Nanobody substitutions against a Laribacter PepSY domain-containing protein

The target was a PepSY domain-containing protein from Laribacter.

Target sequence: MSPAPYAVALLAFSSTPVLADPPATPCTQAPRSEWMSDEKLLTAVRQQGYKLKRFDMERNCAEVEGWNAQGARVELRLDPTSARVVSCKYK

Starting nanobody, numbered sequentially along the chain: QVQLQESGGGLVQAGGSLRLSCAASEHRFIFLTTGWFRQAPGKEREFVAAIEWLDGDTYYADSVKGRFTISRDNAKRTQYLQMSSLKPEDTAVYYCAATRTVLDEYPAEEFEYWGQGTQVTVSS

Predicted structure:
């Protein structure tokens, strides 16, 4: 006579992570030798119509704060190999 | 992590010239605004000059206009301060400063990164 297994209510929620800024997904897997120069990246971003306020490089992304052509505040993440906008967040 | 290093300071006669340089320890680190501050003994640190790297616009404290020129070399990620017609009152420790942000005003608090300073002494 085996006891039936019973719900283990304690396990399902011990895995909730502490809220933190999620790690950004890399914008490219390409090695740094394939990335555009920082000057070309900045130029390409401006040529897409953005006004820059702040520039940074993190997690294989170019990260830009600024304004779009309509004057809206944006945060961009770009692929540094091509200056392609990977994400755009309105503020 | 990133450190700024000044060079080019020294002793010079009044009316003479010096060129200060500032470079970062990590050349791929991007600054959008760089500048110079100075501090004489017993005085508060004061703004000298700044350059915006995206468009090359330059800004100067009134006390140095026409005598000092700030410039940059984008390939080397280096800024320069050409000081001419030096006066004894230009004697100070000169600090390089930088930030990753485009600035409209240049209070010291807006600059994220600083050098350790280089002494400029102008003898009368």

All structures and outcomes described here were predicted by computer rather than measured, and real binding may differ.

1. The first design changed the binder's Phe29 to Thr in CDR1, where the phenylalanine had no consistent contact with the target. Predicted affinity was about the same, and the starting sequence remained the working design. The threonine found no partner either, which probably explained the indifference.

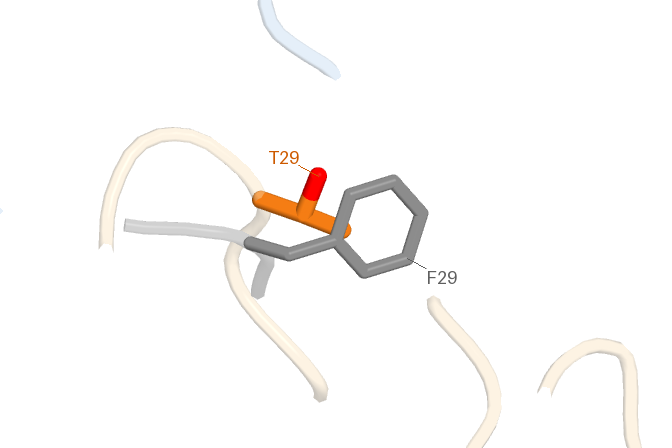
Phe29 to Thr, with the old side chain gray and the new orange; target residues, blue in close-ups, are too distant to appear here. Only one of the repeated predictions is pictured each time, with dashes for its possible hydrogen bonds; the text goes by what most predictions agree on, which may be fewer bonds.

2. Three substitutions were made in CDR1: Arg28 to Ser, Ile30 to Asn and Leu32 to Asp. Arg28 had lain near the like-charged target Arg32, Ile30 against target Asp38, Leu42 and Phe55, and Leu32 against target Arg54 and Phe55. The design scored far below the working design and was dropped. No reliable binding arrangement emerged, possibly because polar side chains were poor partners for the target's hydrophobic Leu42 and Phe55.

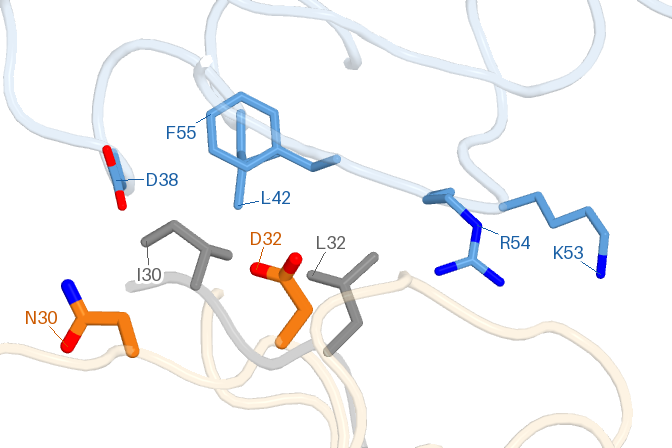
Leu32 to Asp and Ile30 to Asn, with target Asp38, Leu42, Arg54 and Phe55.

3. In CDR3, Arg100 to Glu was paired with Thr101 to Tyr. Arg100 had formed a salt bridge with target Asp56 and a main-chain hydrogen bond with Phe55, while lying against the like-charged Arg54. Thr101 had touched target Lys53 and hydrogen-bonded to Arg54. The pair was predicted to be harmless, without gain, and was not kept. Glu100 retained the main-chain bond and bridged to target Arg54 but faced the acidic Asp56, apparently trading one repulsion for another. Tyr101 rested on target Lys53 and Arg54. Elsewhere, binder Glu112 lost its salt bridge to target Arg54, while binder Asp55 gained one to target Arg46.

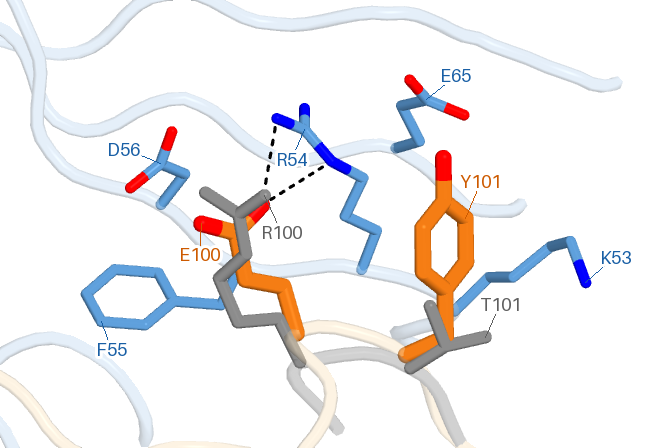
Arg100 to Glu and Thr101 to Tyr, with target Lys53, Arg54, Phe55 and Asp56.

4. This design combined Arg28 to Asn, Ile30 to Tyr and Thr101 to Trp. The old residues had sat, respectively, near target Arg32, on the patch around target Phe55, and beside target Lys53 and Arg54. The modelled interface deteriorated sharply, and the working design stood. Asn28 grazed target Arg32 and Asp38, Tyr30 kept the isoleucine's partners, and Trp101 lacked the threonine's hydrogen bond. The larger rings may have fitted poorly despite staying in contact.

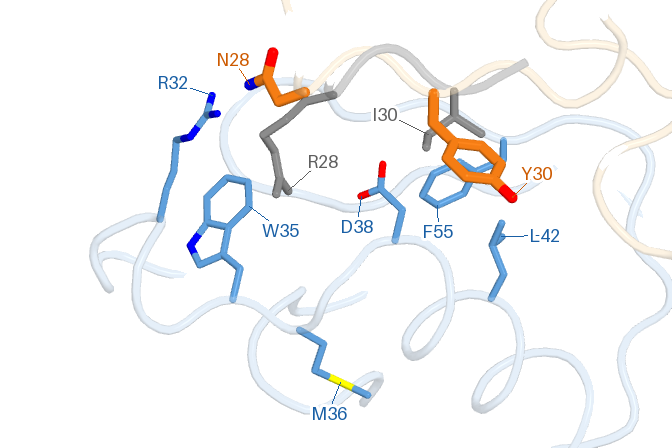
Ile30 to Tyr and Arg28 to Asn, with target Arg32, Asp38, Leu42 and Phe55.

5. Arg28 to Lys preserved the positive charge near target Arg32, while Leu32 to Trp replaced the side chain lying on target Arg54 and Phe55. Predicted affinity was much lower, and neither was retained. The binder could not be placed with confidence. The bulky indole seemed the likelier cause, although it was not tested alone.

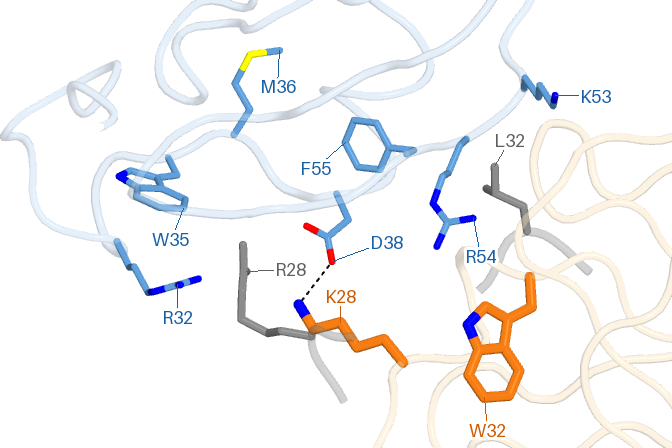
Leu32 to Trp and Arg28 to Lys, with target Arg32, Asp38, Arg54 and Phe55.

6. Leu32 to Tyr came with Arg100 to Met. The leucine had touched target Arg54 and Phe55, and the arginine had paired with target Asp56. Together they were expected to reduce affinity greatly and were discarded. The complex was too uncertain to read, but methionine could offer no salt bridge, and tyrosine may have crowded the leucine's site.

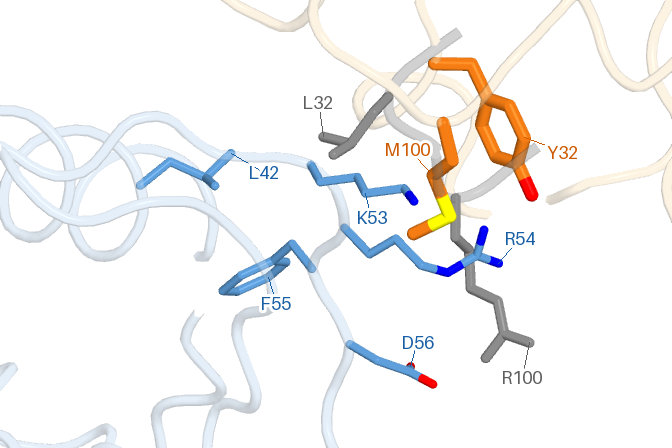
Arg100 to Met and Leu32 to Tyr, with target Leu42, Arg54, Phe55 and Asp56.

7. Thr101 to Trp was tried alone, replacing a residue that touched target Lys53 and hydrogen-bonded to Arg54. It scored below the working design and was set aside. The indole lay against target Lys53, Arg54 and Glu65, but the hydrogen bond disappeared, as did the salt bridge from binder Glu112 to target Arg54. Broader contact apparently did not repay those polar losses.

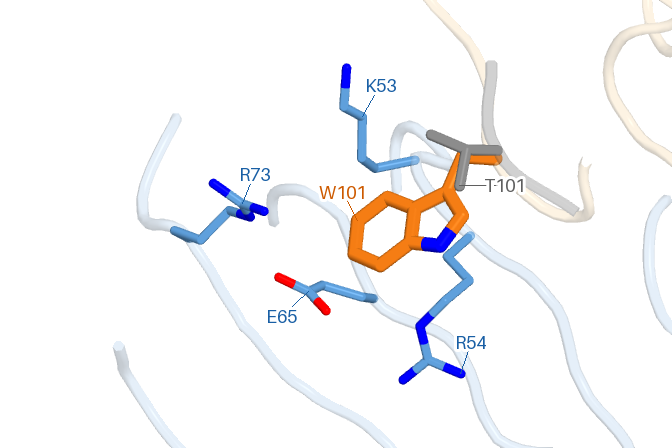
Thr101 to Trp, with target Lys53, Arg54, Glu65 and Arg73.

8. Thr101 to Asp put an acid at the same position beside target Lys53 and Arg54. Predicted affinity was essentially unchanged, so threonine stayed. Asp101 formed a salt bridge with target Arg54 but no longer touched Lys53. Charged groups are costly to strip of water, which may explain why the bridge did no better than the hydrogen bond.

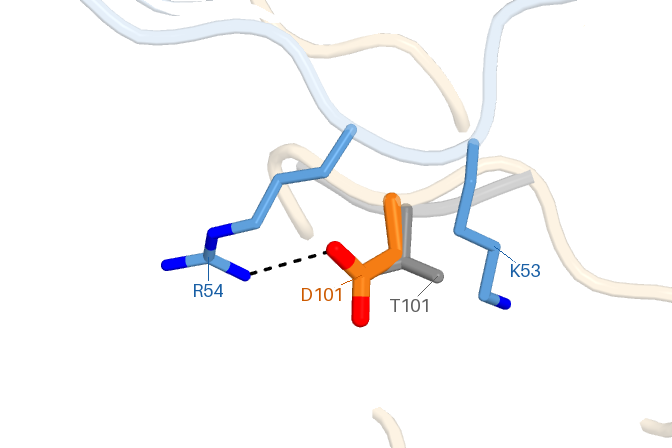
Thr101 to Asp, with target Lys53 and Arg54.

9. Leu32 to Gln was combined with Glu112 to Asp in CDR3. The leucine had rested on target Arg54 and Phe55, and the glutamate had formed a salt bridge with that arginine. The combination was predicted to be very harmful and was rejected. It gave no dependable structure for the complex. Lost hydrophobic contact, the acid's shorter reach, or both could have been responsible.

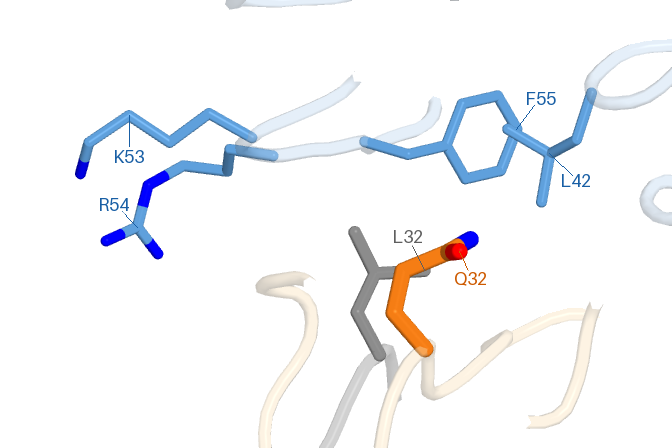
Leu32 to Gln, with target Leu42, Lys53, Arg54 and Phe55.

10. Arg100 to Lys altered the residue that paired with target Asp56 while lying against the positive Arg54. Predicted affinity was higher, and this became the working design. Lys100 still touched both, keeping the salt bridge and the main-chain bond to target Phe55. Its charge was no longer close to target Arg54 in this model, suggesting that the smaller charged group eased repulsion while preserving attraction.

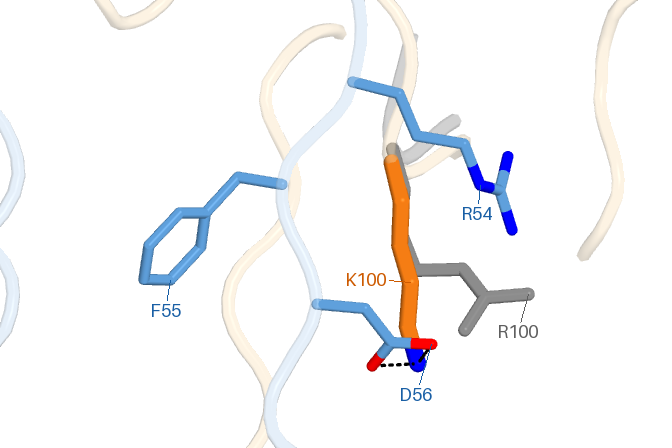
Arg100 to Lys, with target Arg54, Phe55 and Asp56.

11. Ile30 to Val was paired with Trp53 to Tyr in CDR2. In the working design, Ile30 touched target Asp38 and Phe55, while Trp53 had no regular partner. The modelled interface improved, and both were carried forward. Val30 kept those contacts and added a hydrogen bond through the backbone to target Asp38, and Tyr53 settled against target Leu42. Smaller side chains may have allowed a closer fit, though their contributions could not be separated.

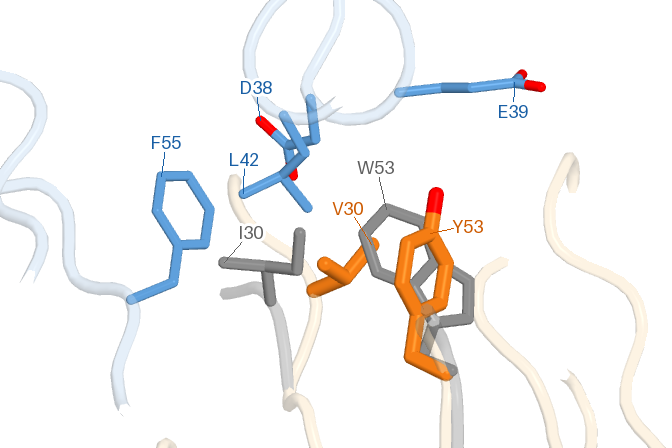
Ile30 to Val and Trp53 to Tyr, with target Asp38, Glu39, Leu42 and Phe55.

12. Leu32 to Tyr was joined by Val102 to Glu in CDR3. Leu32 had contacted target Arg54 and Phe55, and Val102 had lain against target Lys53, secured by backbone hydrogen bonding. The design scored far below the working design and was abandoned. With no trustworthy placement of the binder, it remained unclear whether the ring, the acid or both had disturbed the fit along the target's strand.

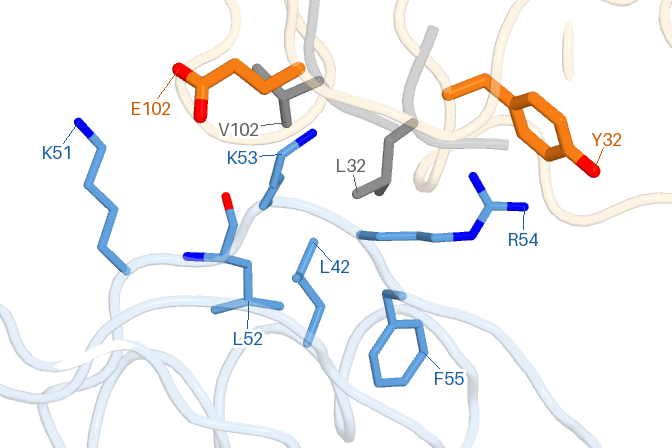
Val102 to Glu and Leu32 to Tyr, with target Leu52, Lys53, Arg54 and Phe55.

13. Arg28 to Ala removed the positive charge near target Arg32, and Thr101 to Glu replaced the hydrogen-bond partner of target Arg54. The result scored level with the working design, which was retained. Ala28 made no lasting contact, while Glu101 formed salt bridges with target Lys53 and Arg54. As with aspartate, charge pairing here seemed to offer little net benefit.

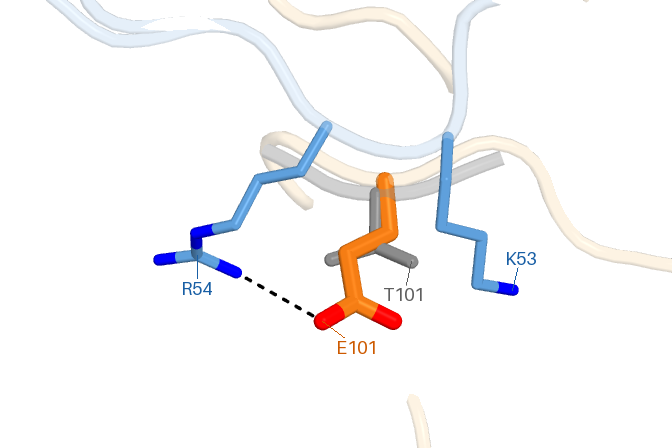
Thr101 to Glu, with target Lys53 and Arg54.

14. This design carried Arg28 to Asn, Lys100 to His and Val102 to Leu. Arg28 had been near target Arg32 and Val102 against target Lys53. Lys100 had bridged to target Asp56, though here its charge also lay near Arg54. Predicted affinity was far lower, and none was adopted. The binding geometry was unresolved. Histidine, usually uncharged, would probably have forfeited the salt bridge, and leucine may have disturbed the backbone pairing.

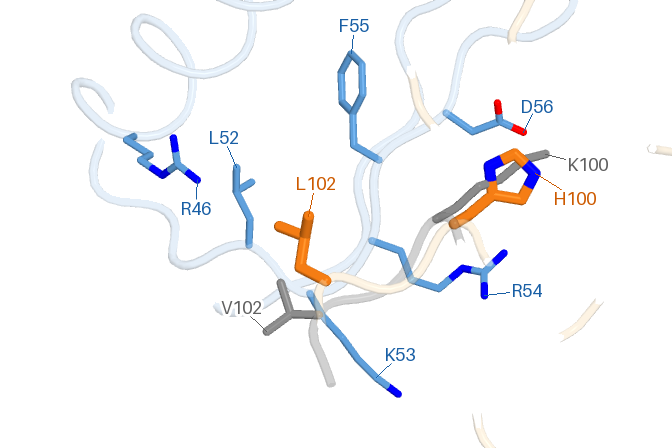
Lys100 to His and Val102 to Leu, with target Lys53, Arg54, Phe55 and Asp56.

15. Arg28 to Asn, near target Arg32, was next combined with Val102 to Thr, against target Lys53. The pair was expected to reduce affinity severely and was not kept. No convincing complex was obtained. Threonine resembles valine in shape, so its polarity was one possible cause, but an effect of Asn28 could not be excluded.

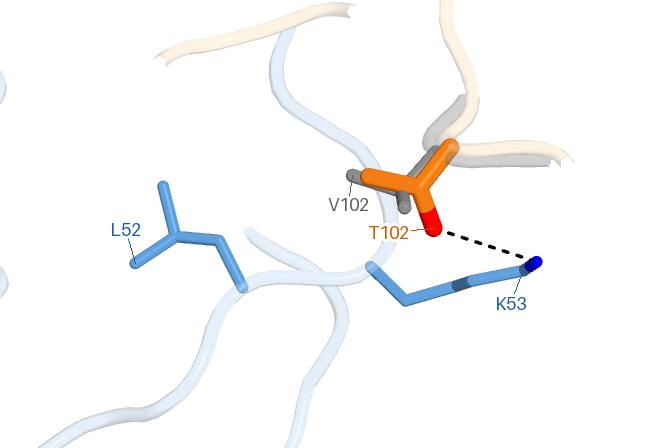
Val102 to Thr, with target Leu52 and Lys53.

16. Arg28 to Thr and Phe29 to Thr were made together with Ala108 to Pro in CDR3. Arg28 had remained near target Arg32, Phe29 by now touched target Met57, and Ala108 had no persistent contact. The set was predicted to be helpful and entered the working design. Thr28 brushed target Asp38, Pro108 found no partner, and Thr29 lay along target Phe55, Asp56 and Met57, hydrogen-bonding to Asp56. That bond, reduced repulsion or a stiffer loop could each have contributed. Since Thr29 had been neutral in the first design, any benefit from it probably depended on other substitutions.

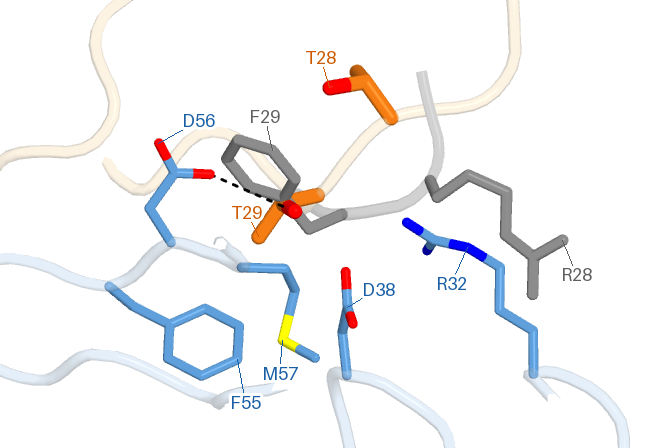
Phe29 to Thr and Arg28 to Thr, with target Arg32, Asp38, Phe55, Asp56 and Met57.

17. Leu32 to Ile was paired with Leu54 to Val in CDR2. Leu32 had touched target Leu42, Arg54 and Phe55, and binder Leu54 had touched target Leu42, Arg46 and Leu52. The modelled interface deteriorated greatly, so both leucines stayed. Ile32 contacted target Leu52 and Phe55, Val54 reached only target Arg46, and binder Thr29 lost its hold on target Phe55 and Asp56. Neither new residue reached target Leu42, suggesting that shape mattered as well as hydrophobicity.

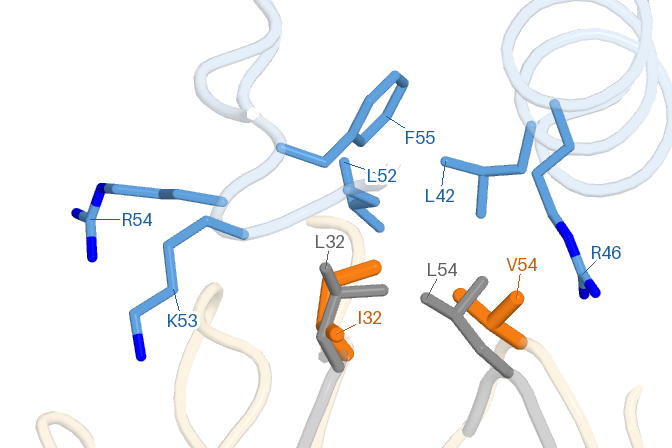
Leu32 to Ile and Leu54 to Val, with target Leu42, Arg46, Leu52 and Phe55.

18. The substitutions were Thr29 to Gln, Leu54 to Gln and Thr101 to Glu. The threonines had hydrogen-bonded to target Asp56 and Arg54, respectively, and the leucine had covered target Leu42, Arg46 and Leu52. Predicted affinity hardly moved, leaving the working design in place. Gln29 hydrogen-bonded to the target backbone at Phe55 and Met57, Gln54 bonded to target Arg46 and Leu52 but left Leu42, and Glu101 bridged to target Arg54. The new polar interactions seemed merely to offset those surrendered.

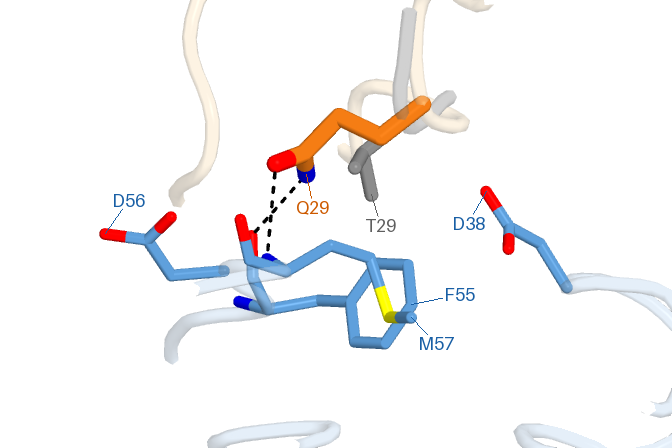
Thr29 to Gln, with target Asp38, Phe55, Asp56 and Met57.

19. Asp55 to Asn in CDR2 accompanied Thr101 to Gln and Val102 to Thr. Asp55 had formed a salt bridge with target Arg46, Thr101 had bonded to target Arg54, and Val102 had rested on target Lys53. The design scored below the working design and was not adopted. Asn55 lost contact, Gln101 touched target Lys53 and Arg54 without a hydrogen bond, and binder Thr29 lost its bond to target Asp56. Thr102 kept the backbone bonding to target Lys53 and added a bond to the Leu52 backbone, but lacked the valine's packing. The losses probably outweighed that gain.

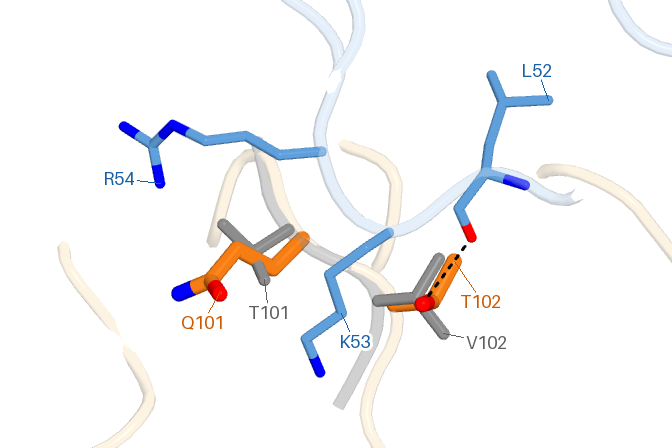
Val102 to Thr and Thr101 to Gln, with target Leu52, Lys53 and Arg54.

Design 16 was the best overall, with a confidently modelled interface and predicted affinity far higher than at the start. It carried Arg28 to Thr, Phe29 to Thr, Ile30 to Val, Trp53 to Tyr, Arg100 to Lys and Ala108 to Pro.

Final sequence: QVQLQESGGGLVQAGGSLRLSCAASEHTTVFLTTGWFRQAPGKEREFVAAIEYLDGDTYYADSVKGRFTISRDNAKRTQYLQMSSLKPEDTAVYYCAATKTVLDEYPPEEFEYWGQGTQVTVSS

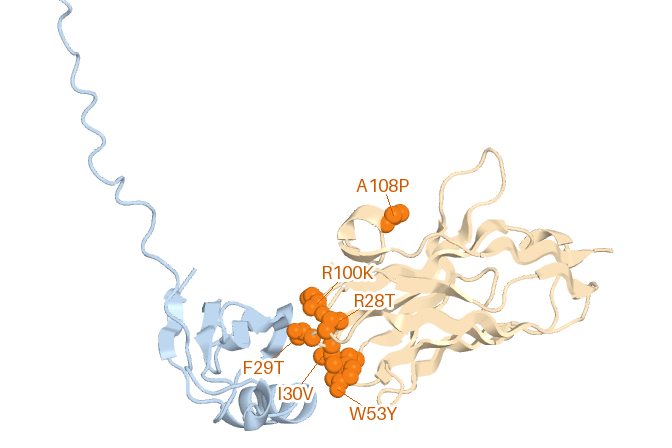
The final complex, with the target pale blue, the binder pale orange and the substituted side chains as orange spheres.

Along the target strand from Leu52 to Met57, the predictions favored backbone pairing through binder positions 100 and 102. They preferred lysine at 100, opposite target Asp56, the only gain traced to a single substitution. Valine at 102 was never replaced without loss, though always alongside other changes. At 101, threonine or an acid able to engage target Arg54 served about equally, and binder Glu112 also paired with that arginine.

Around target Leu42 and Phe55, the predictions favored leucine at binder position 32, with valine at 30 and tyrosine at 53. Beside these, they favored a hydrogen-bonding residue at 29, the reach of leucine or glutamine at 54, and an acid at 55 facing target Arg46. They argued against tryptophan at 101, against assuming that more salt bridges would help, and most consistently against replacing binder Leu32, since every design that did so, always with other substitutions, had much lower predicted affinity.